Changing a nanobody against a MarR family regulator

The target is a DNA-binding MarR family transcriptional regulator from Roseobacteraceae.

Target sequence: MKQGIDDKRRMASVVLLERFVRDIYPIKHSKAIQPLQWSILRYLSEMPADRCEVRWIAEFLGLTRAPVTRAIATLEARNLVRQEINSQDARTKKVVLTEQGLHILASDPIILAAERIRQLSEPDQEQFMKSIRTLALKFGSDESEQY

Starting nanobody, numbered sequentially along its chain: EVQLVESGGGVVQPGGSLRLSCAASGFTFSKYPMYWYRQAAGIERELIASIVPTGYSLYVKSVKGRFTISRDNSENTMYLQMNSLRAEDTGLYYCAKDYYREIDPDVPNPRESLYWGQGTLVTVSS

Predicted starting complex, target first:
Amino acid sequence: MKQGIDDKRRMASVVLLERFVRDIYPIKHSKAIQPLQWSILRYLSEMPADRCEVRWIAEFLGLTRAPVTRAIATLEARNLVRQEINSQDARTKKVVLTEQGLHILASDPIILAAERIRQLSEPDQEQFMKSIRTLALKFGSDESEQY
Amino acid sequence: EVQLVESGGGVVQPGGSLRLSCAASGFTFSKYPMYWYRQAAGIERELIASIVPTGYSLYVKSVKGRFTISRDNSENTMYLQMNSLRAEDTGLYYCAKDYYREIDPDVPNPRESLYWGQGTLVTVSS
């Protein structure tokens, strides 16, 4: 029967998933681009300019503003992003990618991870994506989807 | 040994289309990210699009939705399909490859570490 295998195989699958995610971001040294920093860079490349303020970045990532502000400051110090005054009407700042920021995104670890999924058969890709969406939306959709 | 030869430039009216090609030789094309840059008169070259070996592509916001970068690894050729062209798209278009096979995500490559083609001129005028 279906459920007869046991909880050990479910746990092993989650351990393998944990290793997969960890291996996406190899740790080299303290200056390595961190996962949150990659997420900010990717967000900036995909979202319209009027959604590229700290508040919208933090909201999309499900974080408070403080860690996002710190990550942006680090990225700016590395010349991967810059902050521009949006307009004089709100004294808000937009975060924009520099040329170096856009260039480094060609090495985004998520691209390599997505390629590993592409190597599965098409039916397995569809099943994997359906399954992971189900798991992720159960946690991610309770609050952020309302937004 | 590395050679990048752009072609397909020309004169086109606003709203028109052009397709640029970059023929590559002297390296294992399929293993390198490739880039399109452009240079308007009096301005430094600007990155406009990039494409990784697997085909995933990135664009600056000013061309996103209008330009499509692609590659054919079997023909060692990269393309730039340019639609809805505007006067501000006028300039020399260069293809470029990274000096290194893999980009170090911790140390962004400077422009001096790119190989460049000779450029193909695109003029958008009415």
């Amino acid at each position: 029967m279906k459920q007869g295998i046991d909880d050990k195989r479910r746990m092993a699958s989650v351990v393998l998933l944990e290793r997969f995610v960890r291996d996406i971001y190899p740790i080299k040294h303290s200056k390595a681009i961190q996962p949150l920093q990659w997420s900010i860079l990717r967000y900036l490349s995909e979202m319209p300019a009027d959604r590229c303020e700290v508040r919208w970045i933090a909201e999309f990532l499900g974080l408070t503003r403080a860690p996002v502000t710190r990550a942006i400051a680090t990225l700016e110090a590395r010349n991967l992003v810059r902050q521009e005054i949006n307009s004089q009407d709100a004294r808000t700042k937009k975060v924009v990618l520099t040329e170096q920021g856009l260039h480094i995104l060609a090495s985004d670890p998520i691209i390599l991870a997505a390629e590993r999924i592409r190597q599965l058969s098409e039916p397995d890709q569809e099943q994997f994506m359906k399954s992971i969406r189900t798991l992720a939306l159960k946690f991610g959709s309770d609050e952020s989807e309302q937004y | 040994e590395v050679q990048l030869v752009e072609s397909g430039g020309g004169v086109v009216q606003p709203g028109g289309s052009l397709r640029l090609s970059c023929a590559a030789s002297g390296f294992t094309f399929s293993k390198y990210p490739m880039y399109w840059y452009r240079q308007a008169a009096g301005i430094e070259r600007e990155l406009i699009a990039s494409i990784v070996p697997t085909g995933y592509s990135l664009y600056v916001k000013s061309v996103k939705g209008r330009f499509t970068i692609s590659r054919d690894n079997s023909e060692n050729t990269m393309y730039l399909q340019m639609n809805s062209l505007r006067a501000e798209d006028t300039g020399l278009y260069y293809c470029a490859k990274d000096y290194y096979r893999e980009i170090d995500p911790d140390v962004p490559n400077p422009r001096e570490s790119l190989y460049w083609g000779q450029g193909t001129l695109v003029t958008v005028s009415s």

All structures and outcomes here are computational predictions, judged at the binding interface rather than measured.

What happens when the binder takes Y56→V in CDR2 and N109→S in CDR3? The modelled interaction gets much weaker than in the parent, the best design so far. Y56 rests against target I111, while N109 has no steady partner. The variant has no reliable pose, so it is only an inference that valine is too short to replace the aromatic ring. Neither change is kept.

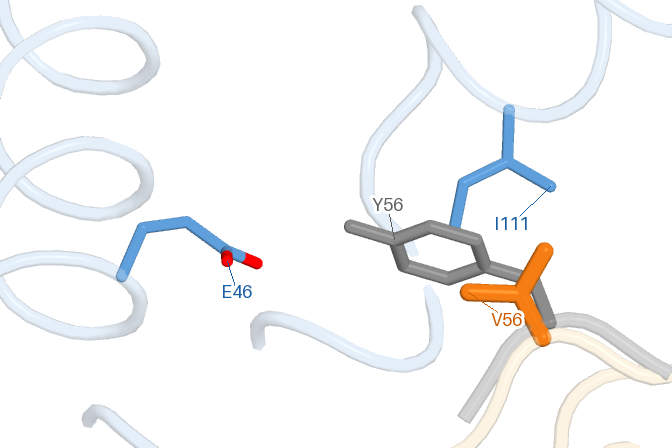
Y56→V near target E46 and I111, with the old side chain in gray, the new one in orange and target residues in blue. In every panel, a dashed line is a polar contact in that particular model; the text goes by what most predictions agree on, which may be fewer bonds.

How does the binder respond to V52→L in CDR2 with L114→I in CDR3? It comes out far behind in the prediction. The parent's V52 sits against target A106 and I111, and L114 only grazes target H103. Leucine may crowd that small hydrophobic patch, but the variant cannot be placed with confidence. The parent stays.

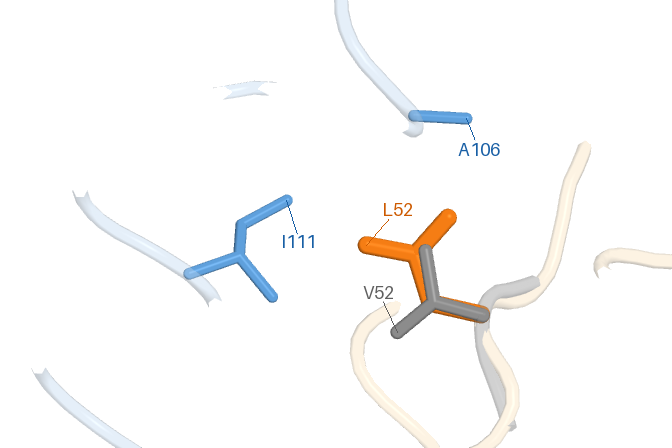
V52→L laid onto the parent's pose, beside target A106 and I111.

What about Y35→S in CDR1 together with V52→W? This step is expected to reduce affinity sharply and is dropped. Binder Y35 both lies against target H103 and hydrogen-bonds to it. Serine keeps a hydroxyl but lacks the ring and its reach, while tryptophan adds considerable bulk beside target A106 and I111. Either could be responsible, and the new contacts are uncertain.

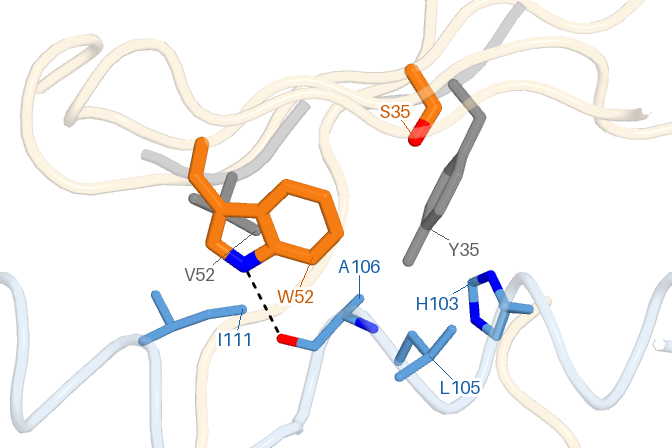
V52→W and Y35→S with target H103, L105, A106 and I111.

Where do two CDR2 changes, T54→D and L58→V, leave the design? Far behind in the prediction, with no dependable pose. In the parent, T54 touches target E115 and L58 touches target L105. Aspartate would put a negative charge next to a glutamate, and valine shortens a hydrophobic side chain, so repulsion and lost packing are both plausible. Both changes are discarded.

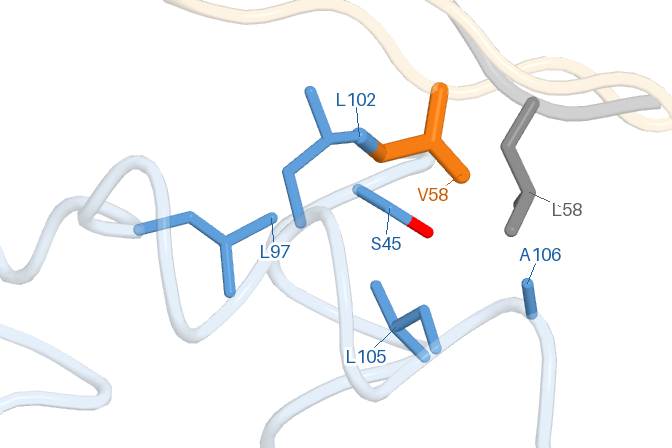
L58→V among target S45, L97, L102, L105 and A106.

What follows from Y35→N with P108→I in CDR3? The modelled interaction becomes much weaker, and the parent stands. Asparagine removes the ring that meets target H103. Binder P108 only brushes target L80, Q100 and I104, though its rigid backbone may help shape the loop. Without a trustworthy structure of the variant, both explanations remain guesses.

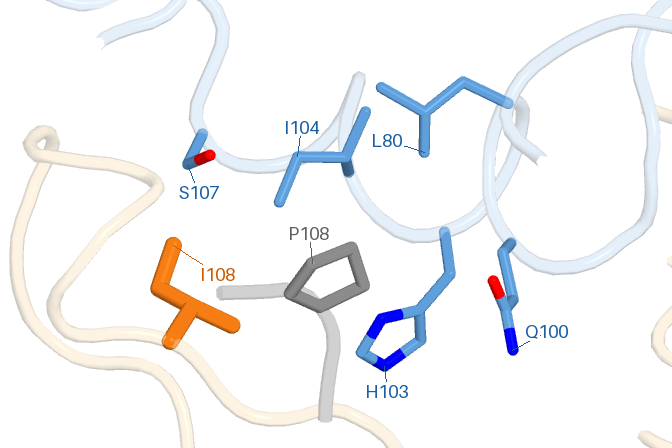
P108→I laid onto the parent's pose, near target L80, Q100, H103, I104 and S107.

Do D98→T and P105→S, both in CDR3, make a difference? Predicted affinity stays about the same. Binder position 98 skims target H103 with either side chain. P105 leans on target W38, whereas serine touches target I33 and hydrogen-bonds to target R78 and the K31 backbone. Nearby, the backbone of binder V107 gains a bond to target Q100, but binder D106 loses target H29. The gains and losses appear to cancel, and the changes are not kept.

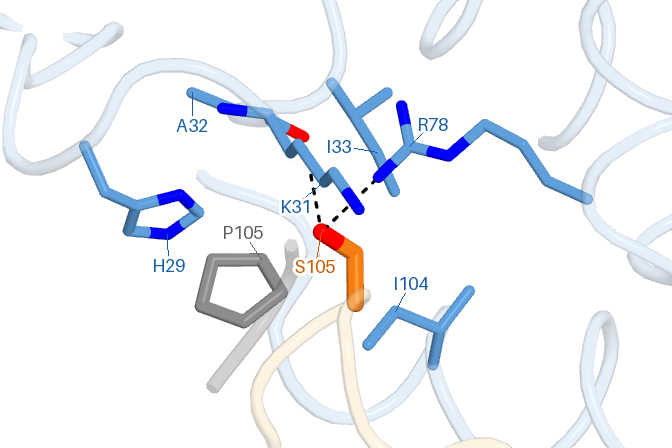
P105→S with the parent laid onto the new pose, near target H29, K31, I33 and R78.

How do the CDR3 changes P108→S and R111→T fare? They come out behind in the prediction and are set aside. Binder R111 lies along target E99 and forms a salt bridge with it, which a short, neutral threonine cannot do. Serine at 108 may also loosen the loop. The variant's placement is too uncertain to show what matters more.

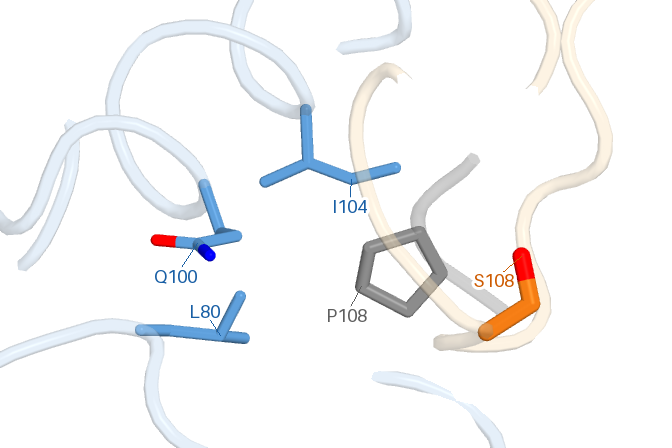
P108→S near target L80, Q100 and I104.

What is the effect of Y35→H with Y59→F in CDR2? The modelled interaction is essentially unchanged, so the parent remains. Histidine keeps a ring against target H103 but loses tyrosine's hydrogen bond. Binder D98 gains a bond to that same target residue and binder I103 now packs against it, which may compensate. Position 59 makes only glancing contact with target L102 either way.

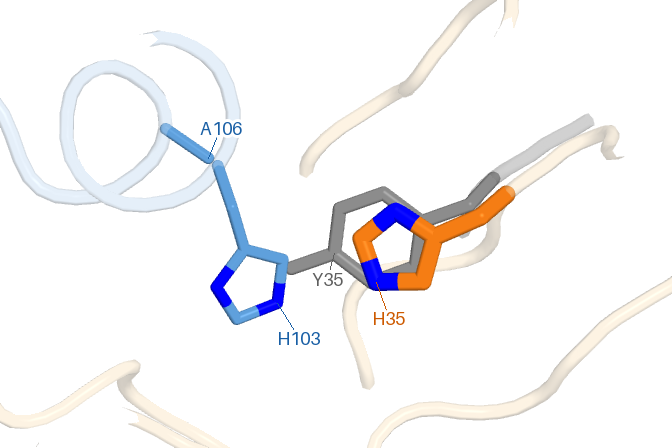
Y35→H beside target H103 and A106.

What does L58→N do alongside Y100→P in CDR3? The pair comes out about level in the prediction and is not carried forward. Asparagine keeps leucine's contact with target L105, adds target L102 and hydrogen-bonds to target S45. Binder position 100 has no stable contact before or after. Elsewhere, binder P33 gains target A106, while binder I103 and D106 lose target S107 and H29 respectively, perhaps offsetting the gains.

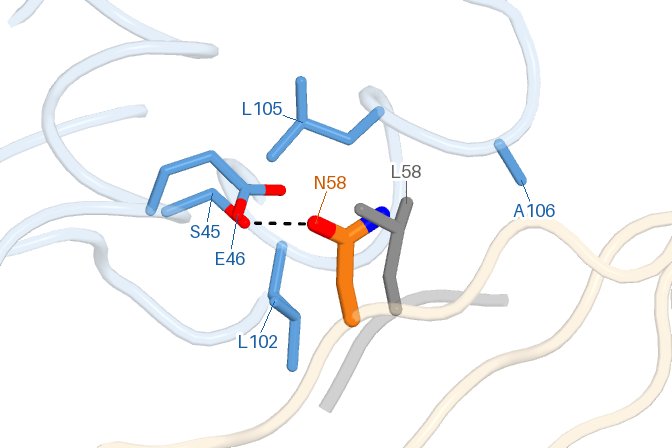
L58→N with target S45, E46, L102, L105 and A106.

And if CDR3 takes I103→L and R111→S? This step is expected to reduce affinity, and the parent stays. Binder I103 rests on target S107, and leucine would present a differently branched shape there. Serine gives up arginine's charge and probably its reach to target E99, much as threonine would. No convincing pose emerges to confirm either idea.

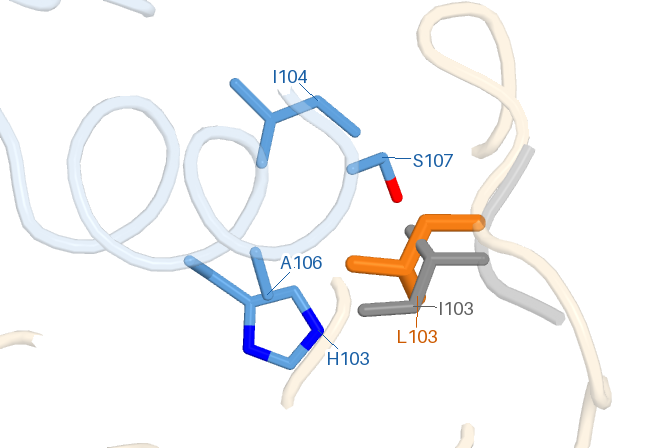
I103→L near target H103, I104, A106 and S107.

How does V52→Y work out with N109→H? The modelled interaction gets far weaker, and both changes are dropped. The variant has no well-defined position on the target. Since binder N109 makes no lasting contact in the parent, the likelier cause is a tyrosine too large for valine's place against target A106 and I111.

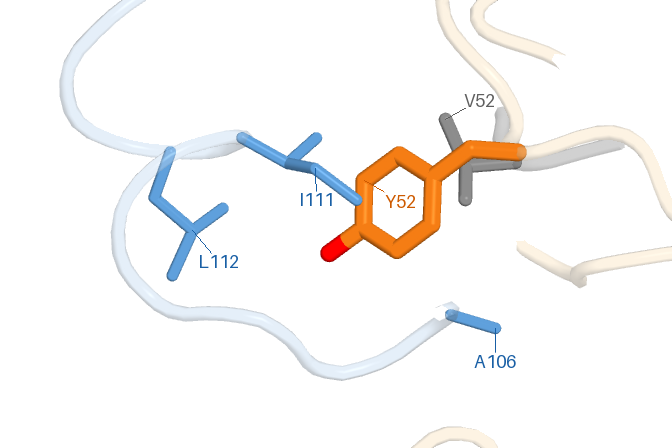
V52→Y beside target A106, I111 and L112.

What happens when L58→N is paired with R111→Q? The design comes out far ahead in the prediction and becomes the parent. N58 again keeps target L105 and adds a hydrogen bond to target S45. Q111 still lies against target E99, with a hydrogen bond replacing the salt bridge, which suggests that reach and a hydrogen-bond donor matter more here than charge.

Elsewhere, binder D98 and I103 engage target H103 and binder P33 meets target A106, while contacts with target H29 and S107 disappear. L58→N comes out level when paired with Y100→P, so the gain could reflect glutamine, the combination, or a benefit that the proline masks.

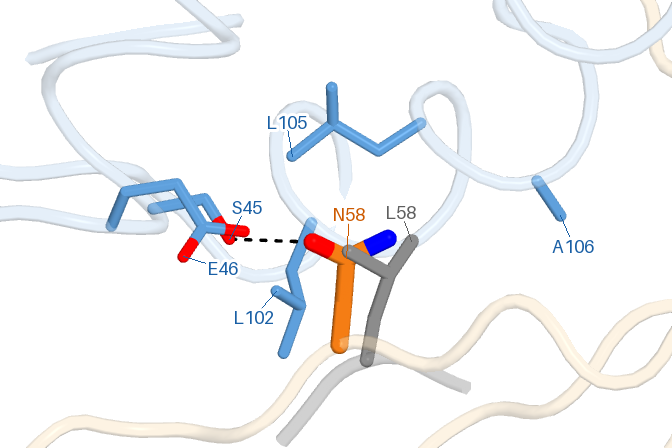
L58→N surrounded by target S45, E46, L102, L105 and A106.

On this new parent, what do Y59→F and the CDR3 change R101→L do? They are expected to enhance affinity, and both are carried forward. The contacts do not explain why. Phenylalanine grazes target L102 just as tyrosine does, and binder position 101 has no steady partner as either arginine or leucine.

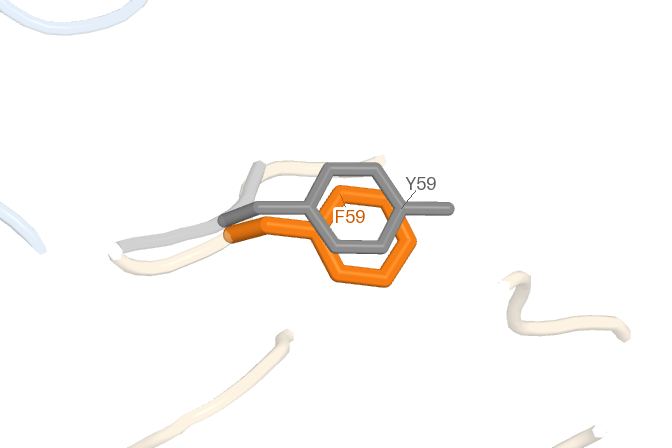
Y59→F, with no target residue close enough to be drawn.

How does CDR3 take I103→W with P110→N? The modelled interaction gets weaker, so neither is kept. The parent's I103 touches target H103 and I104; tryptophan keeps I104 but trades H103 for I33 and R78. P110 rests on target E99, Q100 and H103, whereas asparagine hardly reaches Q100. Binder D106 also loses its salt bridge to target R78, and binder P105 shifts from target I33 and I104 to K31. The large ring may displace its neighbors, though lost packing at 110 could matter as much.

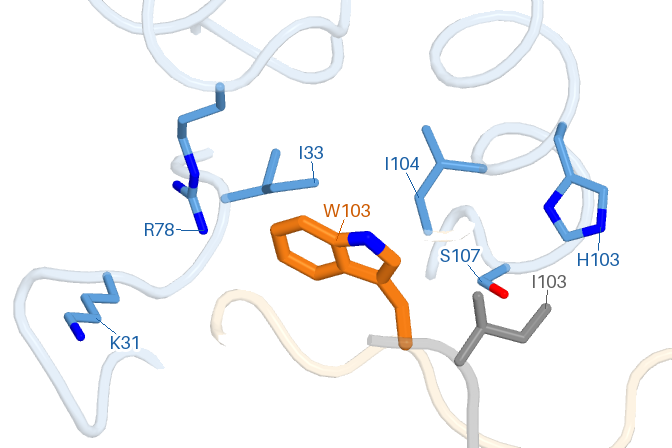
I103→W among target K31, I33, R78, H103, I104 and S107.

What comes of combining V52→L and T54→Y? The variant falls far behind in the prediction and is discarded. Leucine still touches target A106 and I111, and tyrosine keeps target E115 while adding L112. However, binder N58 loses its hydrogen bond to target S45, and framework K61 loses contact with target A49. Extra bulk at one end of CDR2 may push the binder away from its partners at the other.

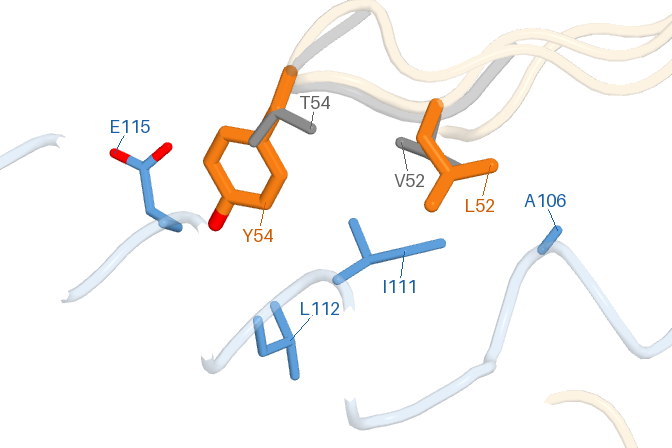
T54→Y and V52→L with target A106, I111, L112 and E115.

Do F59→E and the CDR3 change E102→M matter? They are expected to reduce affinity greatly, and the parent stands. Binder position 59 loses its faint contact with target L102, and binder position 102 has no steady contact in either form. Binder V60 gains target L102, while T54 loses target E115. These small shifts hardly account for so large a drop, though replacing an aromatic ring with a charge might unsettle CDR2.

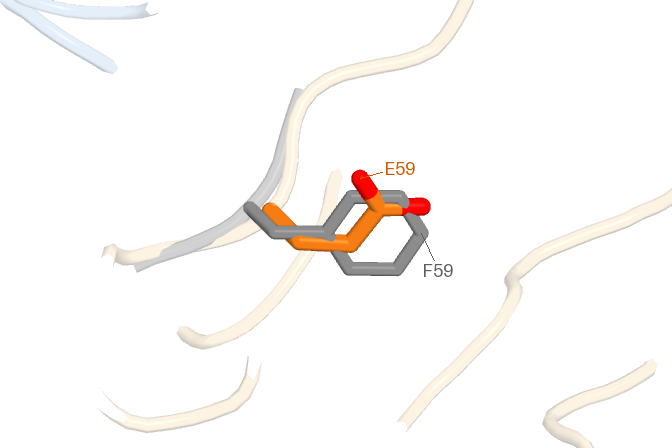
F59→E, with no target residue within drawing distance.

What about T54→A with P110→V? The modelled interaction gets stronger, and both changes are kept. Alanine still touches target E115, and binder Y56 gains a hydrogen bond to that glutamate, perhaps because the smaller neighbor leaves room. Valine retains proline's packing against target Q100 and H103, though not E99. A backbone hydrogen bond to target Q100 passes from binder P108 to V107. Neither change is tested alone, so the credit cannot be divided.

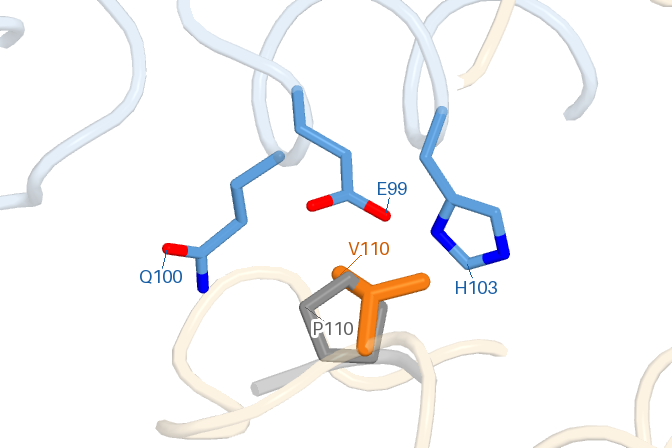
P110→V beside target E99, Q100 and H103.

That design is the best overall, far ahead of the start in the prediction. It carries T54→A, L58→N, Y59→F, R101→L, P110→V and R111→Q.

Final sequence: EVQLVESGGGVVQPGGSLRLSCAASGFTFSKYPMYWYRQAAGIERELIASIVPAGYSNFVKSVKGRFTISRDNSENTMYLQMNSLRAEDTGLYYCAKDYYLEIDPDVPNVQESLYWGQGTLVTVSS

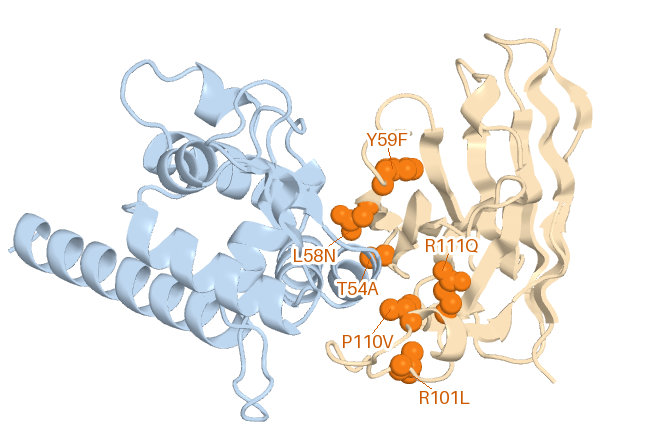
The whole final complex, with the target in pale blue, the binder in pale orange and side chains that differ from the start as orange spheres.

The predictions favor a binder that covers the target's helical surface from E99 to E115, centered on H103. That histidine is met by the binder's ring at 35, a hydrogen bond from D98, and moderate hydrophobic side chains at 103 and 110. Target E99 takes hydrogen bonds from framework Y37 and from binder position 111, where a long polar side chain such as glutamine appears to suit it without needing a charge.

In CDR2, the models favor compact residues: valine at 52 against target A106 and I111, and alanine at 54 beside target E115, with Y56 spanning target I111 and E115. Polar contacts secure the edges. Binder N58 bonds to target S45, K61 to the backbone of target L44 and M47, and K64 and D106 form salt bridges with target E46 and R78 respectively.

The predictions argue against enlarging binder position 52, removing the rings at 35, 56 or 59, placing aspartate or tyrosine at 54, shortening 111 to serine or threonine, and combining tryptophan at 103 with asparagine at 110. Every warning comes from paired changes, so the firmest is the one that recurs most: each variant with a larger residue at 52 is predicted to bind far more weakly.